Substitutions in an antibody Fv designed against a GreA/GreB domain protein

The target was a transcription elongation factor GreA/GreB C-terminal domain-containing protein from Gammaproteobacteria.

Target sequence: MSIINTENDELREYRIVGDDEADVSQGKISYKSPIARALIGKEIGDIAVVQAPSGEIEYEIDDVKYQ

Starting heavy and light chains, each numbered sequentially: VH: QVQLQQPGAELVKPGASVKMSCKASGYTFTSSSITWVKQRPGQGLEWIGDIDPWLNLANYNEKFKSKATLTVDTSSSTAYMQLRSLTSEDSAVYYCARMQRLRSEGGELTSYWGQGTSVTVSS VL: DIVLTQSPVSLAVSLGQRATISCRASESNPSRRYTLLYWYQQKPGQAPKLLIYRVSNLASGIPARFSGSGSRTDFTLTIHPVEADDVATYYCQQTDIGSVTFGGGTKLEIK

All structures and outcomes here were computed predictions, and none was measured in an assay.

Round 1 tried light p.Tyr38Phe. The tyrosine had rested against target Asp9 and hydrogen-bonded to it. I judged this a loser for predicted binding, and the starting design remained the incumbent. The variant could not be placed reliably, so its contacts were unknown, but the missing hydroxyl suggested that the aspartate needed a hydrogen-bond donor.

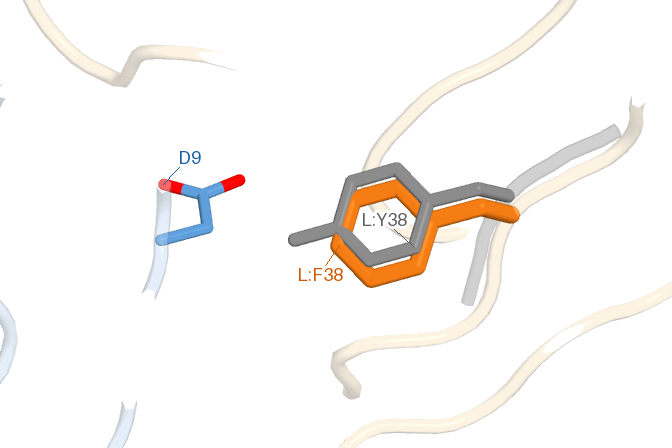
Light p.Tyr38Phe beside target Asp9, with the old side chain gray, the new one orange and target residues blue. Only one of the repeated predictions is pictured each time, with dashes for its possible hydrogen bonds; the discussion ignores those that don't recur across predictions.

Round 2 examined light p.Arg33Ser. The arginine had lain against target Ile44, Gly45 and Asp62, with a salt bridge to Glu60 and a backbone hydrogen bond to Asp62. Predicted binding was greatly diminished. No dependable pose emerged, though a short, neutral serine presumably lacked the reach and charge to replace arginine.

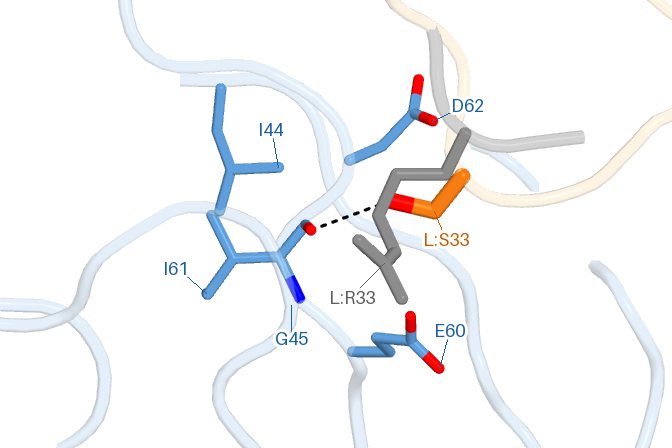
Light p.Arg33Ser near target Ile44, Gly45, Glu60 and Asp62.

Round 3 tried light p.Ala59Gly, in CDR-L2, where the alanine had no consistent target contact. Modelled engagement intensified, and this variant became the incumbent. The glycine also stayed clear of the target. Elsewhere, heavy Arg103 gained a salt bridge to target Glu7 and lost its backbone hydrogen bond with Thr6. Added flexibility might have acted indirectly, but the local contacts offered no explanation.

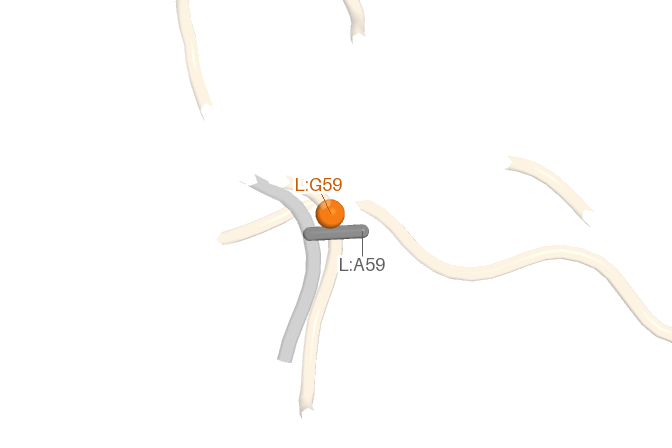
Light p.Ala59Gly, with no target residue near enough to draw.

Round 4 applied light p.Arg33Lys to the arginine spanning target Ile44, Gly45, Glu60 and Asp62. So edited, the binder was expected to bind much less strongly. Lysine kept the Glu60 salt bridge and the backbone hydrogen bond to Asp62, but lost the packing against Ile44, Gly45 and Asp62. Charge alone seemed insufficient, and arginine's broad, flat guanidinium group probably supplied the fit.

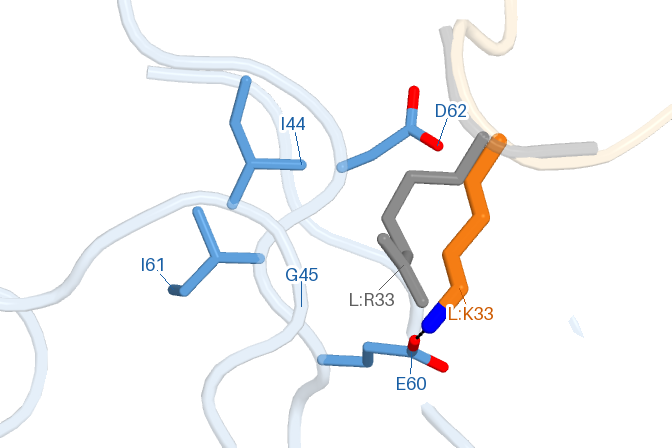
Light p.Arg33Lys near target Ile44, Gly45, Glu60 and Asp62.

Round 5 tried heavy p.Asn59Arg, replacing a CDR-H2 asparagine that only grazed target Arg12. I counted it a big loser for predicted binding. The arginine formed a salt bridge with target Glu10 and a hydrogen bond to the Leu11 backbone, but sat near the like-charged Arg12. Heavy Asp52 now lay close to target Glu10, while heavy Arg103 lost its Glu7 bridge and light Gly98 its backbone bond with Leu11. Repulsion and disturbed neighbors apparently outweighed the additions.

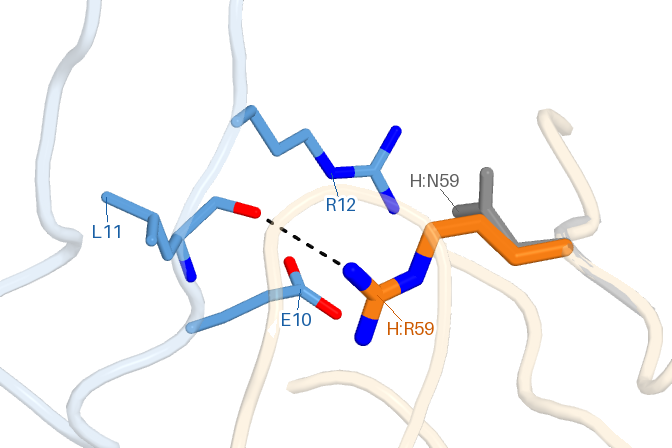
Heavy p.Asn59Arg near target Glu10, Leu11 and Arg12.

Round 6 examined heavy p.Arg103His, in CDR-H3, where the arginine bridged target Glu7 and Glu58. Computed binding was diminished. Histidine merely leaned on target Thr6, although heavy Ser104 gained a hydrogen bond to Glu7. A shorter, mostly uncharged side chain was probably a poor partner for these glutamates.

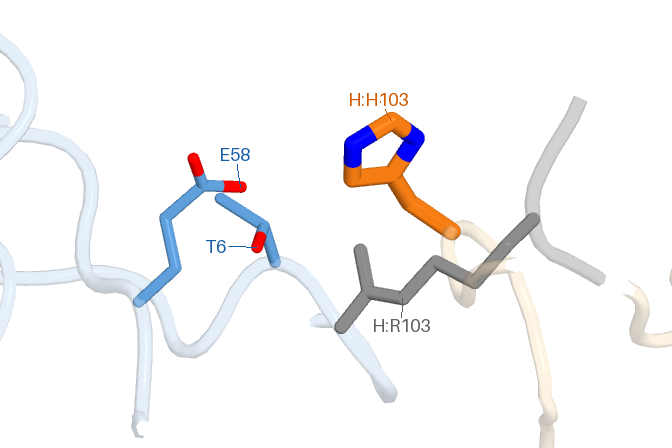
Heavy p.Arg103His near target Thr6 and Glu58, with the old binder superposed on the new pose.

Round 7 tried heavy p.Gln100Arg, at a glutamine in marginal contact with target Glu7. Modelled engagement faded sharply. Heavy Arg100 formed a salt bridge to Glu7, and heavy Thr30 gained packing against target Ser54, but heavy Arg103 lost its own Glu7 bridge. In a loop already rich in arginine, the newcomer seemed to compete for an occupied partner.

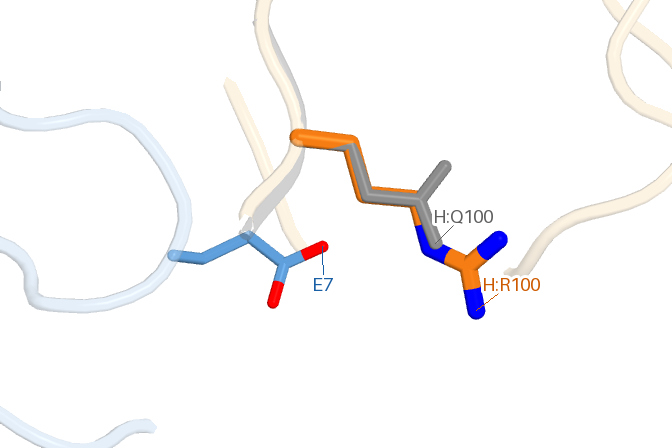
Heavy p.Gln100Arg beside target Glu7.

Round 8 applied heavy p.Leu55Ala to a CDR-H2 leucine that sat against target Ile35, a helix residue. The binder was then predicted to bind far less strongly. Alanine held no lasting contact, suggesting that a methyl group was too small to cover this hydrophobic spot.

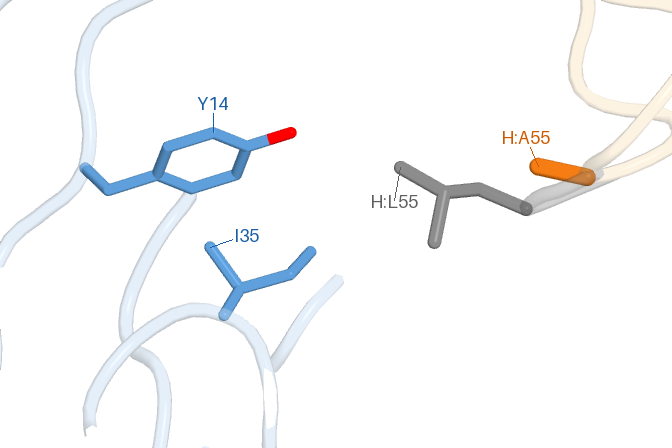
Heavy p.Leu55Ala near target Tyr14 and Ile35.

Round 9 tried heavy p.Met99Ile, where the methionine pressed against target Asn8. I rated it a major loser for predicted binding. Isoleucine made no stable target contact. Though also hydrophobic, it was shorter and branched near the backbone, so it probably could not follow methionine's flexible path to this target loop.

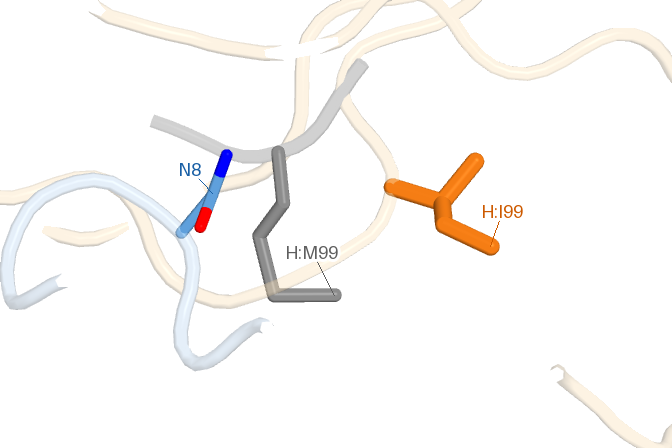
Heavy p.Met99Ile beside target Asn8.

Round 10 examined light p.Arg33Tyr, again replacing the arginine that covered target Ile44, Gly45 and Asp62 and paired with Glu60. Computed binding was severely diminished. The pose was too uncertain to read. Taken with serine and lysine, this suggested that neither bulk nor charge sufficed, and that the site favored arginine's combination of shape and charge.

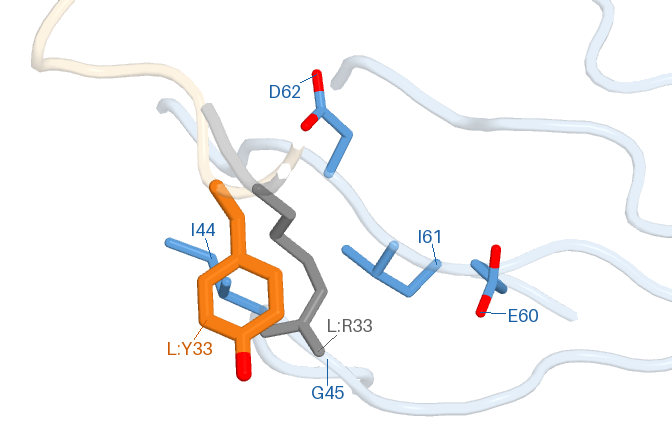
Light p.Arg33Tyr near target Ile44, Gly45, Glu60 and Asp62.

Round 11 tried heavy p.Leu57His, at a leucine resting on target Val24 and Ser25. Predicted engagement faded. Histidine touched the same residues, so the contacts did not explain the decline, though a polar ring may have suited the valine less well.

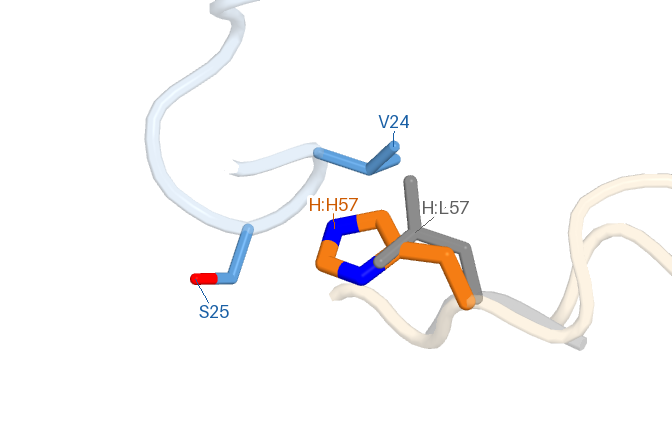
Heavy p.Leu57His near target Val24 and Ser25.

Round 12 applied light p.Ser31Asp to a serine hydrogen-bonded to target Asp62. The edited binder was expected to bind much less strongly. The aspartate lost that bond and sat near target Asp63, which probably repelled it. Distant contacts shifted too. Heavy Ser33 gained hydrogen bonds to target Glu10 and Arg12, heavy Leu109 met Asn8, and heavy Asp50 was no longer close to Glu10. However, heavy Thr30 lost its hydrogen bond to target Ser54, and heavy Arg98 its Glu7 salt bridge.

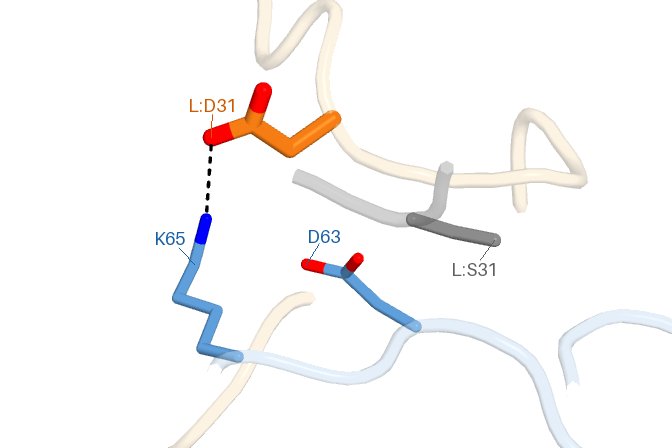
Light p.Ser31Asp near target Asp63 and Lys65, with the old binder superposed on the new pose.

Round 13 tried light p.Tyr34Phe. The tyrosine lay against target Ile4 and Glu60 and hydrogen-bonded to the glutamate. I called this a loser for modelled binding. Phenylalanine preserved the packing but not the hydrogen bond, which pointed to the hydroxyl as a useful partner for the carboxylate.

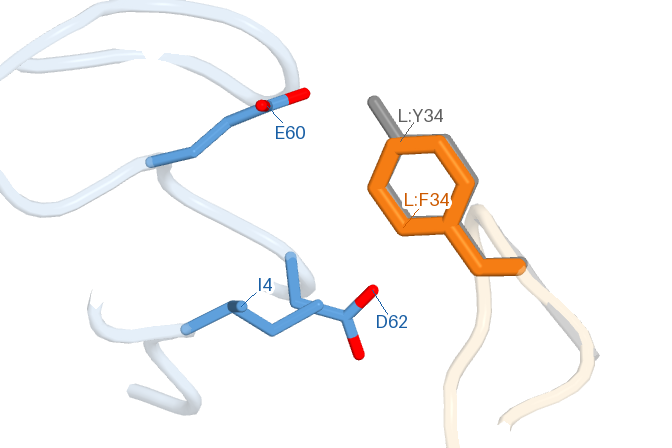
Light p.Tyr34Phe near target Ile4, Glu60 and Asp62.

Round 14 examined heavy p.Ser33Asn, in CDR-H1, where the serine hydrogen-bonded to target Glu10. Predicted binding was markedly diminished. The model gave no trustworthy placement, leaving the cause open. The larger amide may not have fitted where a small hydroxyl had.

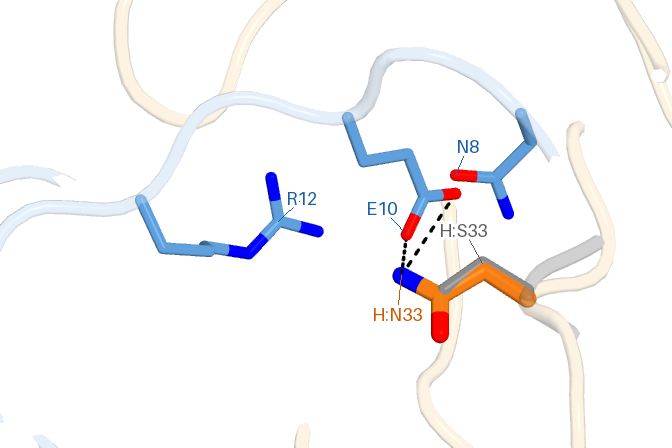
Heavy p.Ser33Asn near target Asn8, Glu10 and Arg12.

Round 15 tried heavy p.Asp50Trp. The aspartate formed a salt bridge with target Arg12 while lying near the like-charged Glu10. Computed engagement faded. Tryptophan lay against Arg12, as did heavy Asp52, and heavy Ser33 gained hydrogen bonds to target Glu10 and Arg12. Heavy Arg103 lost its Glu7 bridge. Relieving the repulsion apparently did not repay the lost charge pairing.

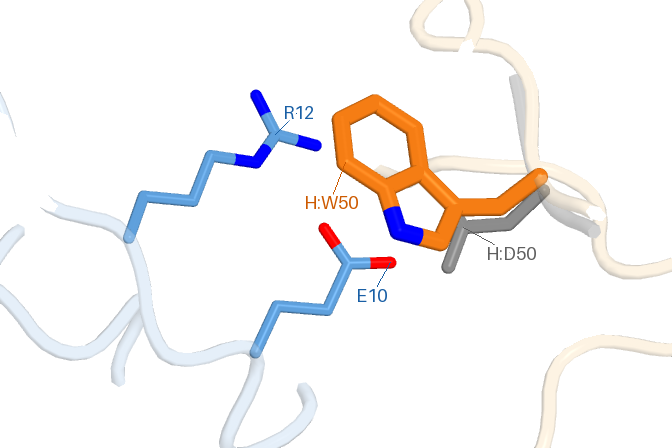
Heavy p.Asp50Trp near target Glu10 and Arg12.

Round 16 applied light p.Asp96Pro to a CDR-L3 aspartate that only brushed target Leu11. The binder was then predicted to bind far less strongly. Proline made the same faint contact, so the interface gave no explanation. Its rigid backbone might have strained the loop that presented light Ile97 and Gly98 to the target.

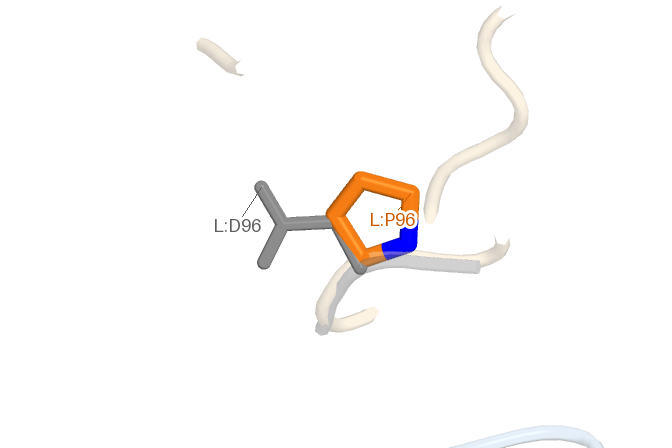
Light p.Asp96Pro, with no target residue close enough to appear.

Round 17 tried light p.Tyr34Leu, returning to the tyrosine that touched target Ile4 and bonded to Glu60. I considered it a big loser for predicted binding. Leucine kept Ile4 but lost Glu60 entirely, and heavy Leu57 lost contact with target Val24. The milder decline with phenylalanine suggested that the ring and the hydroxyl each contributed.

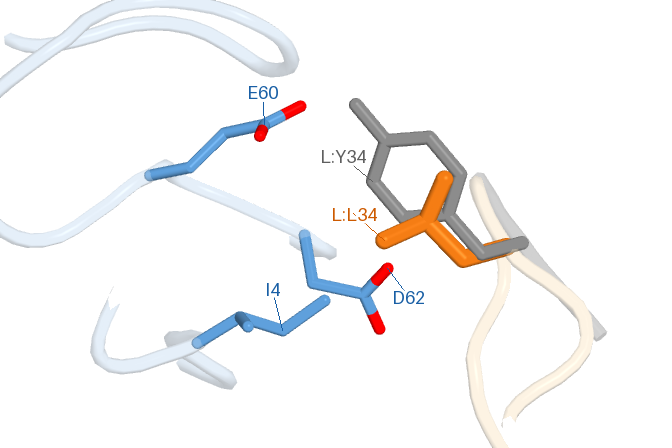
Light p.Tyr34Leu near target Ile4, Glu60 and Asp62.

Round 18 examined light p.Thr95Lys, at a CDR-L3 threonine that barely reached target Asp9 and Leu11. Predicted binding was enhanced, and the variant became the incumbent. Lysine settled against Asp9. No salt bridge was seen, but a longer, positive side chain plausibly complemented this acidic spot.

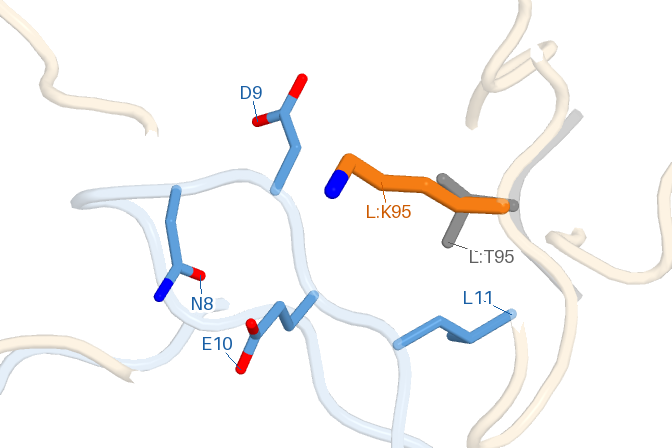
Light p.Thr95Lys near target Asn8, Asp9, Glu10 and Leu11.

The best design overall carried light p.Ala59Gly + p.Thr95Lys, with the heavy chain unchanged. Its predicted binding was far better than that of the start, though the modelled interface was only moderately confident.

Final sequences: VH: QVQLQQPGAELVKPGASVKMSCKASGYTFTSSSITWVKQRPGQGLEWIGDIDPWLNLANYNEKFKSKATLTVDTSSSTAYMQLRSLTSEDSAVYYCARMQRLRSEGGELTSYWGQGTSVTVSS VL: DIVLTQSPVSLAVSLGQRATISCRASESNPSRRYTLLYWYQQKPGQAPKLLIYRVSNLGSGIPARFSGSGSRTDFTLTIHPVEADDVATYYCQQKDIGSVTFGGGTKLEIK

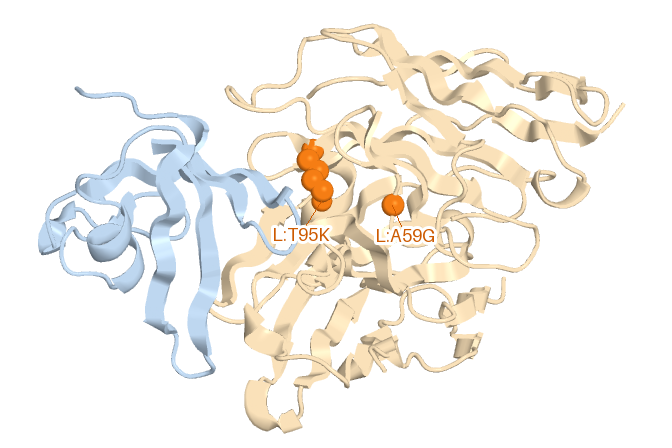
The whole final complex, with the target pale blue, the binder pale orange and side chains differing from the start as orange spheres.

The predictions favored positive charges and hydrogen-bond donors fitted to the target's acidic patches. Around target Glu60, Asp62 and Asp63, that meant arginine at light 33, tyrosine at light 34 and serine at light 31. Target Asp9 was best served by tyrosine at light 38 and lysine at light 95, and target Glu7 and Glu58 by arginine at heavy 103. Target Glu10 and Arg12 favored the small hydroxyl of heavy Ser33 and the negative charge of heavy Asp50. Light Arg32 and Arg54 and heavy Arg98 and Arg101 also made salt bridges, but were never varied.

For packing, the predictions favored flexible methionine at heavy 99 against target Asn8 and leucine at heavy 55 and 57, although the final model no longer showed their contacts with target Ile35 and Val24. Heavy Trp54, also untested, covered target Ile35, Val50, Ala52, Pro53 and Ile57. Glycine was preferred at light 59 for reasons that remained unclear. The predictions disfavored stripping hydroxyls from the contacting tyrosines, shortening the packing side chains, putting like charges near target Asp63 or Arg12, crowding another arginine onto target Glu7, and placing proline at light 96.